# Editing a minibinder against a Spirochaetaceae nucleotidyltransferase

The target was a nucleotidyltransferase from Spirochaetaceae, possibly a single domain of the full protein. Its site was a mostly helical surface mixing basic, acidic and nonpolar side chains. Every structure and binding effect described here was predicted by computation, not measured.

Target sequence: MSQDLRWRQRLNSFTLSLAALDEVLERREGRPLDRVEIQALIKSFELSYETGWNLLKDWLEFQGITGISGSRDAIRKAFGLGLIRDGDTWMEMLRTRNRTAHAYNEAVAREVEEYIALRFHQTLHSLLKEMQRRESLENEAQ

Starting binder, 88 residues: MSRKEELEELIEMAKEFIEKLKSKKKGEKFSKELLEEMQEFQSKLSQFISALYFEEVLSQGNDDNVSDIIDFLENAVEELKEMLEEEQ

Co-folded model of the target and the binder:
């Protein structure tokens, strides 16, 4: 698969994952999420994070950057090159993604829900907007 | 088994899966045995890093996802190595 096709397919997957996250968060605006909805939120966050950092990697490789070794490296390089502006939040998403292994504990799940709703959702959407902008620019150059 | 030993074991298992997957012929489906082994690995891995994406890719069960599985496993090796360094 060409590097140009790879990041575009990843962007589509990221877009769909983030739309699922949005859907669950919309239910939060009308009332507190129940336990089932919190688990759906956490699942959609995990998928959005995974597709998001892979999107960073796929874009950087499309730009000719090689030797990207894992998510931390991808995030650091993306921040250094201006692809993302809030690298600290991306690192917190990585840490929080690993905490979801304990989301059977309601207090942990509620804390993760709060981080997703108040901080991570906005950061994930910032990447979506930036990548849509870059997609438009790439389409014009063809 | 200690936390350090568990991390070392997971790293070695991931590397073995990567090697097996890179040697697969295009169009060859996963054997039932291999799929069961990867699902057991996914269960153990989930105690250390999120494996939900791995589960999603495995559930599709076709050779179009082999490169995605390898990408996940290579990243998992790096994350597990970082955790191993923190244990020391």
């Amino acid at each position: 698969m060409s590097q140009d096709l790879r990041w575009r397919q990843r962007l589509n997957s990221f877009t769909l994952s983030l739309a699922a996250l949005d859907e669950v968060l919309e239910r939060r605006e009308g009332r507190p999420l129940d336990r089932v909805e919190i688990q759906a939120l956490i699942k959609s966050f995990e998928l959005s994070y995974e597709t998001g950092w892979n999107l960073l990697k796929d874009w950087l490789e499309f730009q000719g950057i090689t030797g990207i070794s894992g998510s931390r490296d991808a995030i650091r390089k993306a921040f250094g090159l201006g692809l993302i502006r809030d690298g600290d939040t991306w690192m917190e998403m990585l840490r929080t993604r690993n905490r979801t292994a304990h989301a059977y504990n309601e207090a942990v799940a509620r804390e993760v829900e709060e981080y997703i709703a108040l901080r991570f959702h906005q950061t994930l959407h910032s990447l979506l907007k930036e990548m849509q902008r870059r997609e438009s620019l790439e389409n014009e150059a063809q | 088994m200690s936390r350090k030993e568990e991390l070392e074991e997971l790293i070695e298992m991931a590397k073995e899966f990567i090697e097996k997957l890179k040697s697969k012929k295009k169009g060859e489906k996963f054997s039932k045995e291999l799929l069961e082994e990867m699902q057991e690995f996914q269960s153990k891995l989930s105690q250390f890093i999120s494996a939900l994406y791995f589960e999603e890719v495995l559930s599709q069960g076709n050779d179009d996802n082999v490169s995605d599985i390898i990408d996940f496993l290579e990243n998992a090796v790096e994350e597990l190595k970082e955790m191993l360094e923190e244990e020391q």

The binder initially met the target through loop residues 49 and 50 and helices 3 and 4. Each step edited the template, meaning the best design so far, and was compared with it. All edited positions belong to the binder.

## Step 1: Asn75→Asp

In the predictions, Asn75→Asp appeared to boost binding greatly. This helix 4 asparagine had rested against the target's Trp53 and Gly70 and hydrogen-bonded to the Ser71 backbone. Aspartate kept those contacts, adding a hydrogen bond to the Ser71 side chain and a salt bridge to Arg97. The binder's Glu79 meanwhile switched its salt bridge from Arg97 to Arg72. The new pairings probably outweighed repulsion from the target's nearby Glu50, and this design became the template.

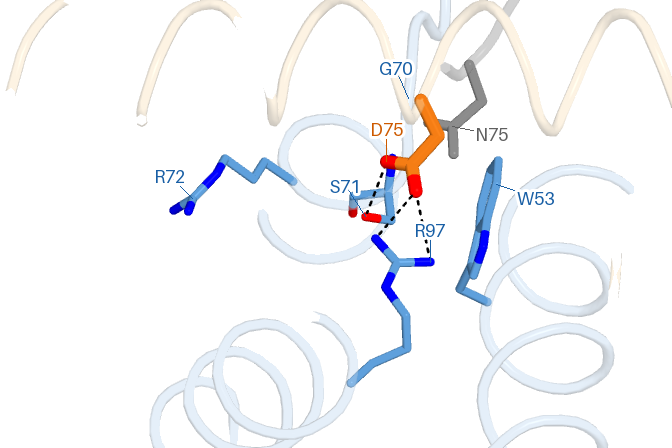
Asn75→Asp with target Trp53, Gly70, Ser71, Arg72 and Arg97, showing the old side chain in gray, the new one in orange and target residues in blue. Dashes in these pictures mark polar contacts in a single prediction; the text counts only contacts that most of the models share.

## Step 2: Lys29→Pro

Predicted binding after Lys29→Pro was better than the template's. Neither residue made lasting contact with the target from this loop, so the interface offered no explanation, though proline may have stiffened the loop. The edit was kept.

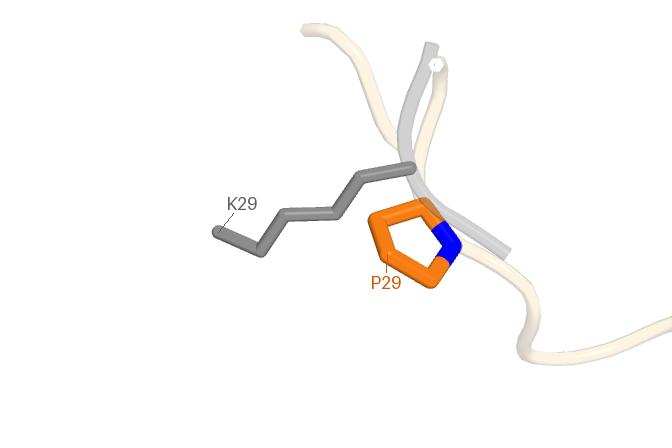
Lys29→Pro, with no target residue near enough to draw.

## Step 3: Glu82→Ser

For complex formation, the computed consequence of Glu82→Ser was a loss. On helix 4, both side chains only grazed the target's Arg72. Serine may have given up a longer-range attraction to that arginine while offering little surface in exchange. Glu82 stayed.

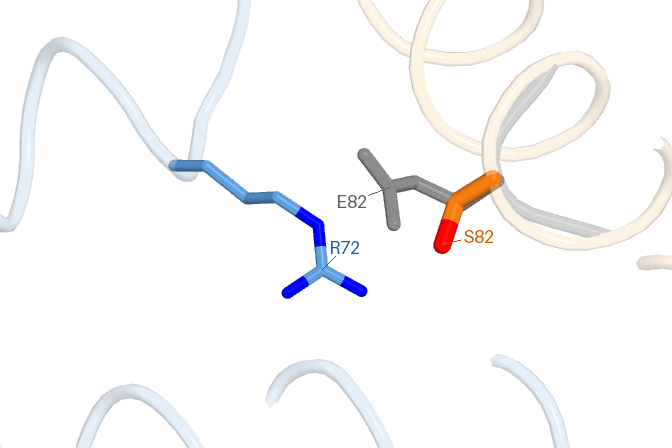
Glu82→Ser beside target Arg72.

## Step 4: Asp75→Phe

As modelled, Asp75→Phe appeared to compromise binding severely. The variant could not be placed reliably on the target. A bulky, uncharged ring could not reproduce aspartate's bonds to the target's Ser71 and Arg97, and may also have crowded the site. Asp75 stayed.

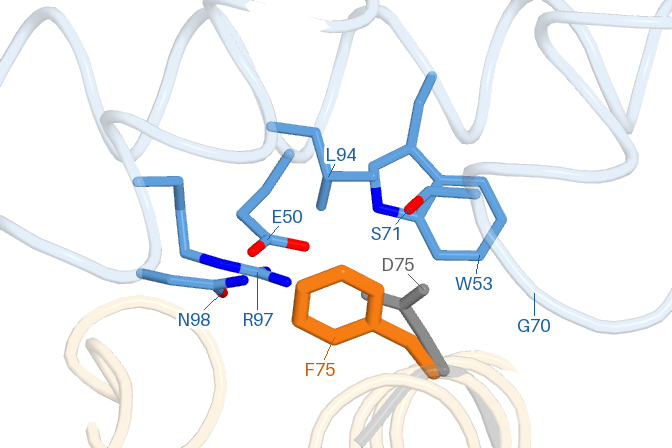
Asp75→Phe overlaid on the template's pose, among target residues including Trp53, Ser71 and Arg97.

## Step 5: Asp68→Tyr

Binding after Asp68→Tyr was predicted to be far worse than the template's. This helix 4 aspartate had formed a salt bridge with the target's Arg10, whereas the variant yielded no trustworthy complex. Lost charge, added bulk or both could have been responsible. The edit was dropped.

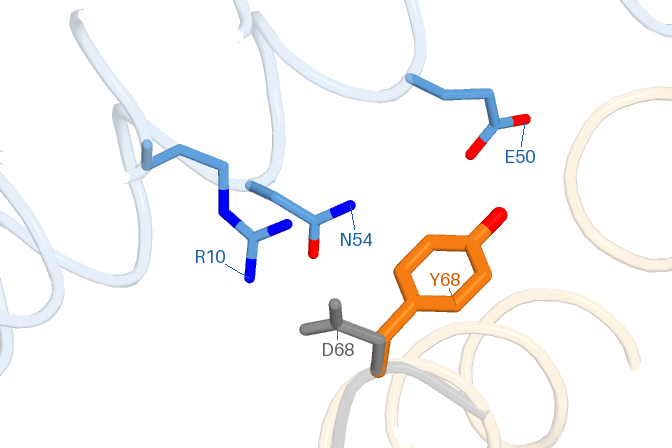
Asp68→Tyr overlaid on the template's pose, near target Arg10, Glu50 and Asn54.

## Step 6: Leu52→Thr

Leu52→Thr brought a predicted gain in complex formation. From helix 3, leucine had lain against the target's Lys43 and Glu46. Threonine did likewise, also touched Leu47 and hydrogen-bonded to Glu46. Elsewhere, the binder's Asp68 gained a salt bridge to Arg6. A small side chain bearing both a methyl and a hydroxyl seemed to suit this partly charged patch, and Thr52 entered the template.

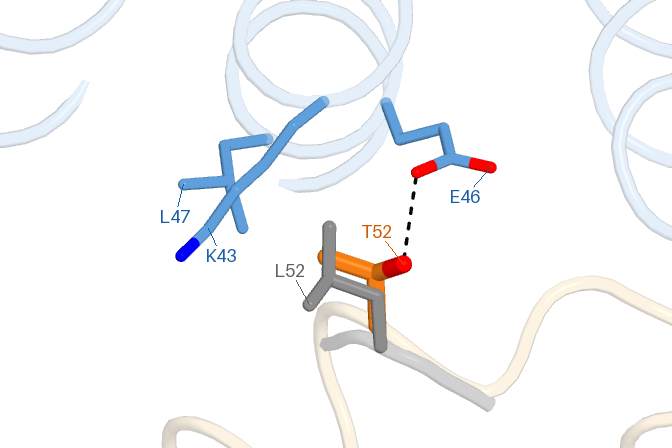
Leu52→Thr with target Lys43, Glu46 and Leu47.

## Step 7: Ser67→Gln

In the calculations, Ser67→Gln appeared neutral for binding. The helix 4 serine had hydrogen-bonded to the target's Arg6, while the longer glutamine leaned against it, apparently an even trade. Ser67 stayed.

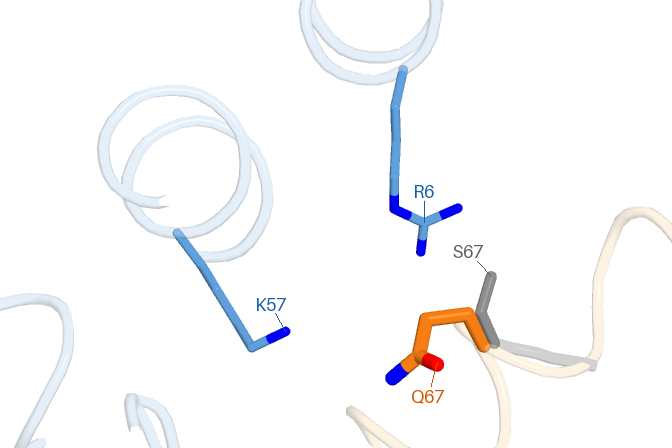
Ser67→Gln near target Arg6 and Lys57.

## Step 8: Lys26→Glu

Expected binding after Lys26→Glu was on par with the template's. The loop lysine had only brushed the target's Met1, and glutamate made no persistent contact, so the charge reversal probably had little to act on. It was not adopted.

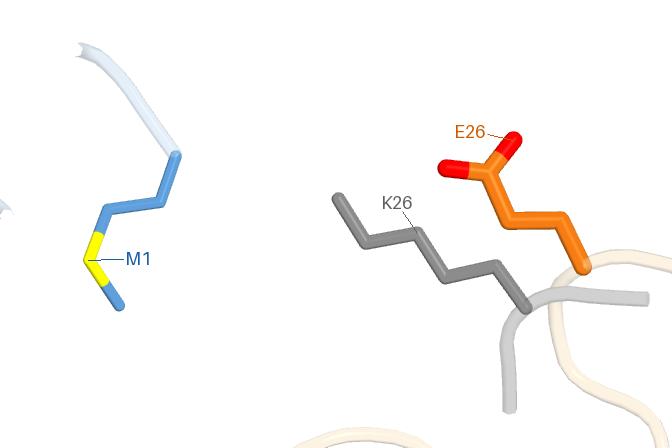
Lys26→Glu near target Met1.

## Step 9: Phe48→Trp/Phe72→Ser

The modelled consequence of Phe48→Trp/Phe72→Ser was a large loss in complex formation. Phe48, on helix 2, had skimmed the target's Asn98 and Ala101, while Trp48 made a backbone hydrogen bond to His102. Position 72, on helix 4, remained marginal, grazing Glu50 before and also Trp53 afterward. Other contacts shifted, and the binder's Thr52 lost its hydrogen bond to Glu46. The phenylalanines may have supported the binder's own fold, but neither edit could be blamed individually. Both were discarded.

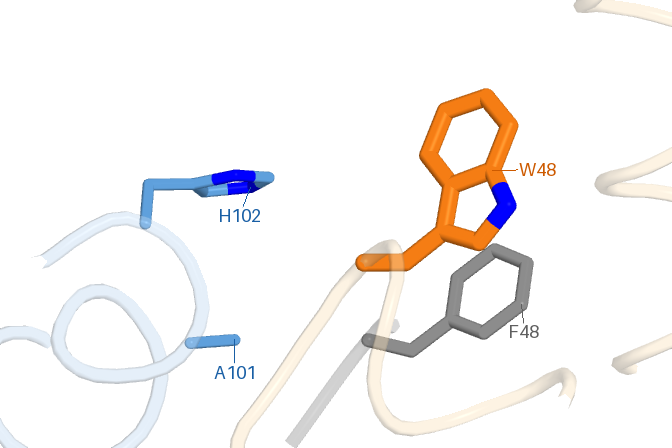
Phe48→Trp with target Ala101 and His102.

## Step 10: Ser50→Gln

In the model, Ser50→Gln appeared to weaken binding greatly. The loop serine had hydrogen-bonded to the target's Glu46. Glutamine still touched Glu46 but bonded to the Thr100 backbone instead. Binder residues 52 and 53 gained backbone hydrogen bonds to Glu46, yet Tyr53 lost its bond to Arg10 and Asp68 its salt bridge to Arg6. The longer side chain seemed to have shifted the binder's seating, and Ser50 stayed.

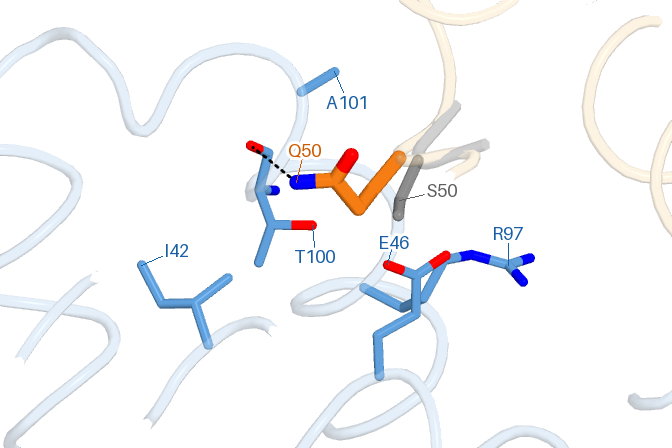
Ser50→Gln among target residues including Glu46, Arg97 and Thr100.

## Step 11: Ala51→Val/Glu78→Gln

Computed binding after Ala51→Val/Glu78→Gln was better than the template's. Loop position 51 made no sustained target contact with either side chain. On helix 4, Glu78 had made none either, but Gln78 hydrogen-bonded to the backbone and side chain of the target's Ser69. An amide can donate hydrogen bonds as well as accept them, which offered a plausible explanation, although neither edit was tested alone. Both were carried forward.

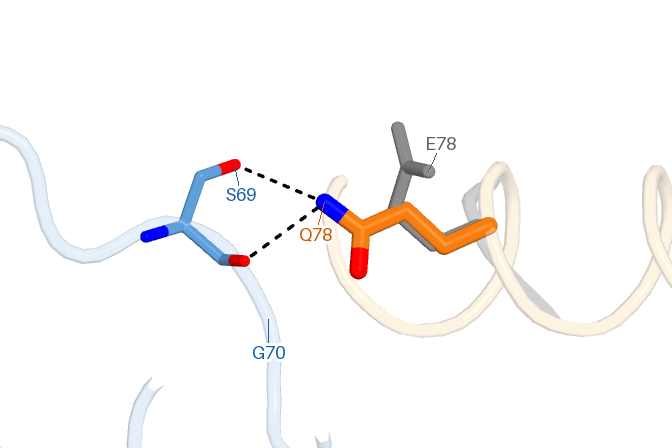
Glu78→Gln with target Ser69 and Gly70.

## Step 12: Ile49→Ser

For Ile49→Ser, the predicted effect on complex formation was a large loss. The loop isoleucine had nestled against the target's Arg97, and with serine the binder's placement became uncertain. Arginine has a nonpolar stretch that isoleucine can cover, probably better than a small polar residue could. Ile49 stayed.

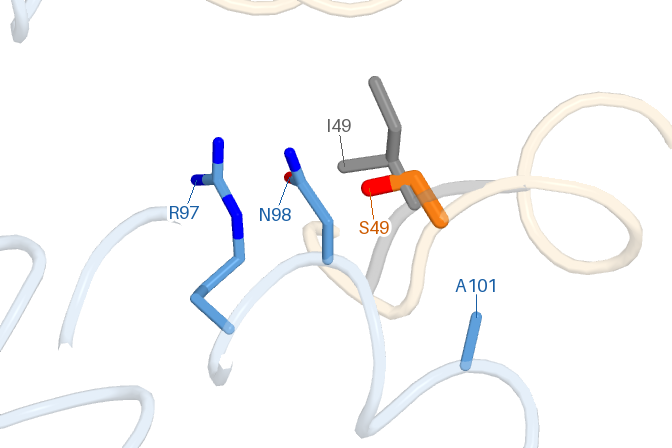
Ile49→Ser overlaid on the template's pose, near target Arg97, Asn98 and Ala101.

## Step 13: Tyr53→Ser

By prediction, Tyr53→Ser appeared to compromise binding heavily, leaving no dependable model of the complex. From helix 3, tyrosine had lain across the target's Leu47 and Glu50 and hydrogen-bonded to Arg10. Serine retained a hydroxyl but presumably lacked both the reach and the ring surface. The edit was rejected.

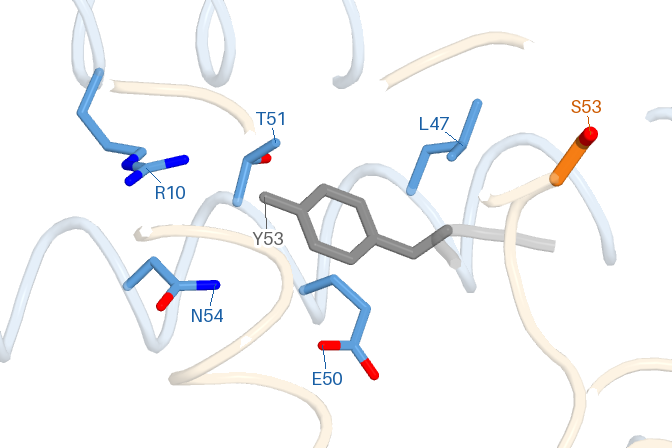
Tyr53→Ser overlaid on the template's pose, with target residues including Arg10, Leu47 and Glu50.

## Step 14: Glu82→Arg

Modelled binding after Glu82→Arg was far worse than the template's. Glutamate had sat at the fringe of the target's Arg72, and the arginine variant found no convincing docked position. Repulsion between positive charges could explain a penalty larger than serine's. Glu82 was retained.

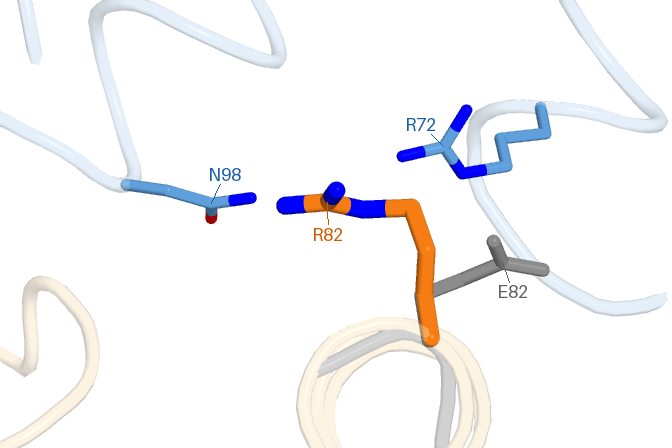
Glu82→Arg overlaid on the template's pose, near target Arg72 and Asn98.

## Step 15: Ile49→Ser/Ser67→Arg

Ile49→Ser/Ser67→Arg produced a large computed loss in complex formation. The template's contacts here were Ile49 with the target's Arg97 and Ser67 with Arg6, while the variant could not be positioned with any certainty. Ile49→Ser alone had done the same, so any added cost of placing arginine beside Arg6 remained unknown. Neither edit was kept.

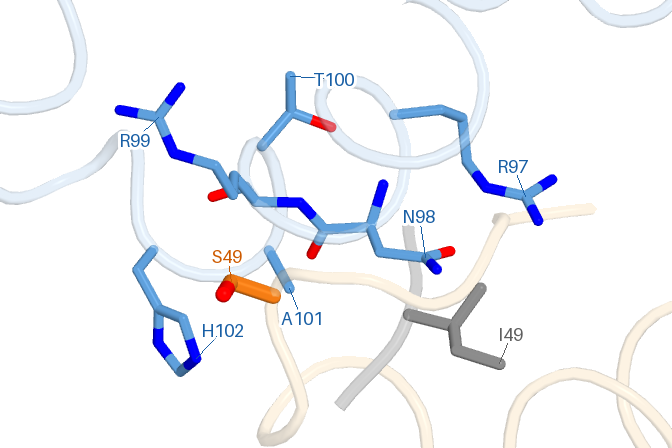
Ile49→Ser from the paired edit, overlaid on the template's pose beside target residues Arg97 through His102.

## Step 16: Glu79→Phe

In the predictions, Glu79→Phe appeared to reduce binding. This helix 4 glutamate had touched the target's Leu94, formed a salt bridge with Arg72 and hydrogen-bonded to Asn98. Phenylalanine rested on Leu94 and Asn98 without those polar bonds. The binder's Glu82 took over the pairing with Arg72, which may have softened the loss. Glu79 stayed.

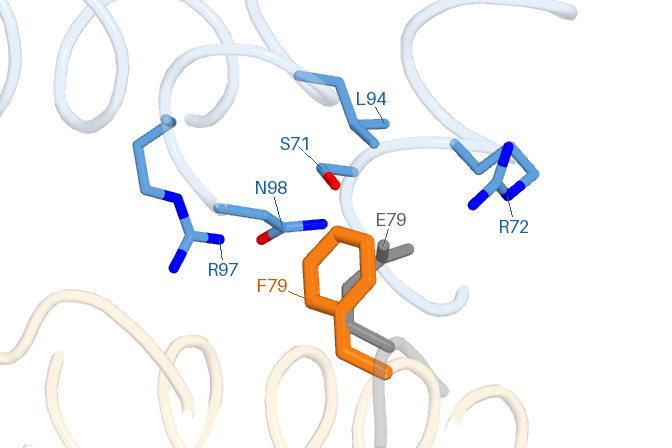
Glu79→Phe among target residues including Arg72, Leu94 and Asn98.

## Step 17: Glu8→Lys

Predicted binding after Glu8→Lys matched the template's about evenly. This helix 1 position did not engage the target with either charge, and the template was left unchanged.

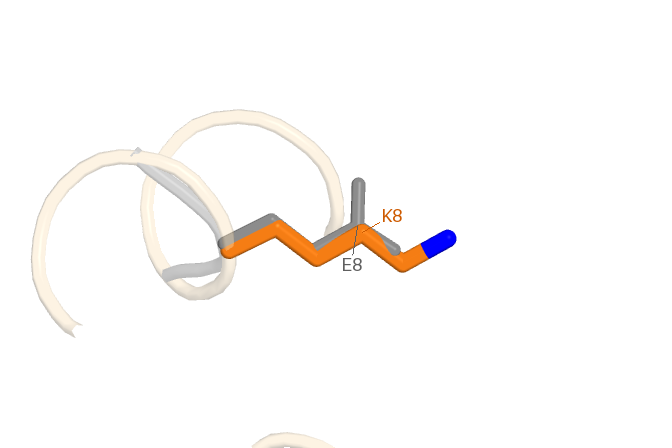
Glu8→Lys, with no target residue within drawing range.

## Step 18: Glu82→Tyr

Glu82→Tyr made essentially no difference to computed complex formation. Tyrosine settled against the target's Arg72, which glutamate had only skirted. Aromatic rings can interact favorably with arginine, perhaps replacing the lost charge attraction in a way serine could not. Glu82 stayed.

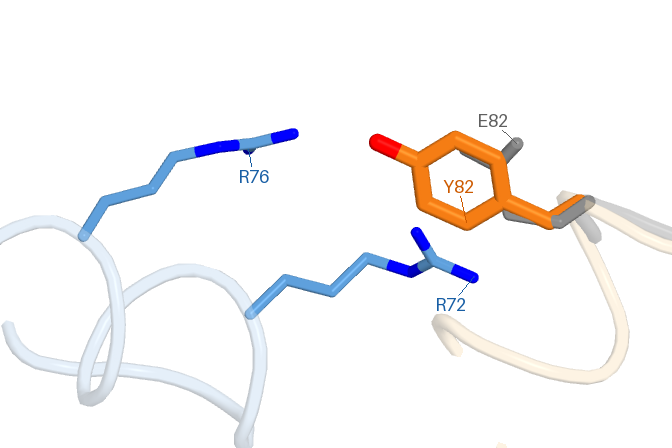
Glu82→Tyr near target Arg72 and Arg76.

## Step 19: Ser67→Gln

Modelled on the updated template, Ser67→Gln again appeared neutral for binding. As before, a hydrogen bond to the target's Arg6 gave way to simple side-chain contact, and the edit was not adopted.

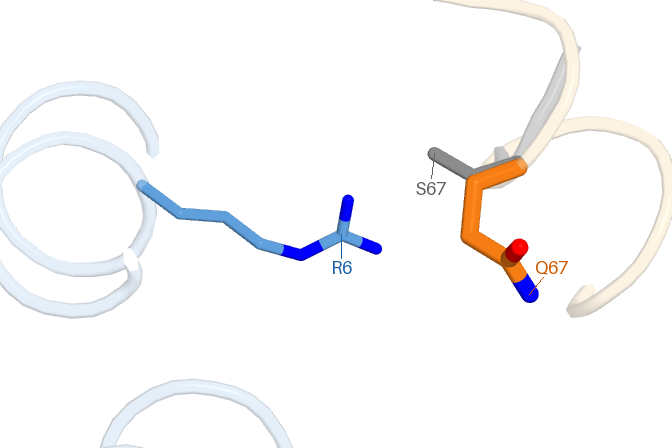
Ser67→Gln beside target Arg6.

## The resulting design

The best design came from step 11 and carried Lys29→Pro/Ala51→Val/Leu52→Thr/Asn75→Asp/Glu78→Gln. Its predicted binding was far better than the starting binder's, and its interface was modelled with confidence.

Final sequence: MSRKEELEELIEMAKEFIEKLKSKKKGEPFSKELLEEMQEFQSKLSQFISVTYFEEVLSQGNDDNVSDIIDFLEDAVQELKEMLEEEQ

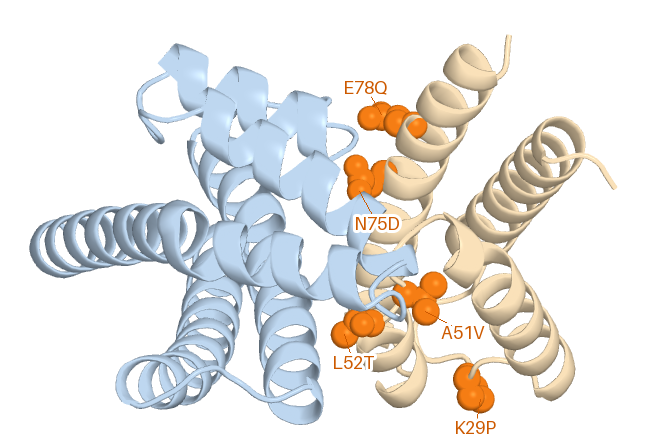
The final complex, with the target in pale blue, the binder in pale orange and side chains differing from the start as orange spheres.

## What the predictions favored

Along helix 4, the predictions favored acidic binder residues facing the target's basic ones: Asp68 toward Arg6 and Arg10, Asp75 toward Arg97, and Glu79 toward Arg72. The binder's Asp71 also paired with Arg6 and Lys57, though it was never varied.

The other anchor needed nonpolar Ile49 against the target's Arg97, small hydroxyl-bearing Ser50 and Thr52 at Glu46, and aromatic Tyr53 spanning Leu47, Glu50 and Arg10. Binder Pro29 was favored for unclear reasons, and Val51 and Gln78 were favored as a pair. Position 67 accepted serine or glutamine, and position 82 glutamate or tyrosine.

The predictions argued against aromatic replacements at binder positions 68, 75 and 79, serine at 49, 53 or 82, glutamine at 50, the combined Phe48→Trp/Phe72→Ser edit, and arginine at 82 beside the target's Arg72.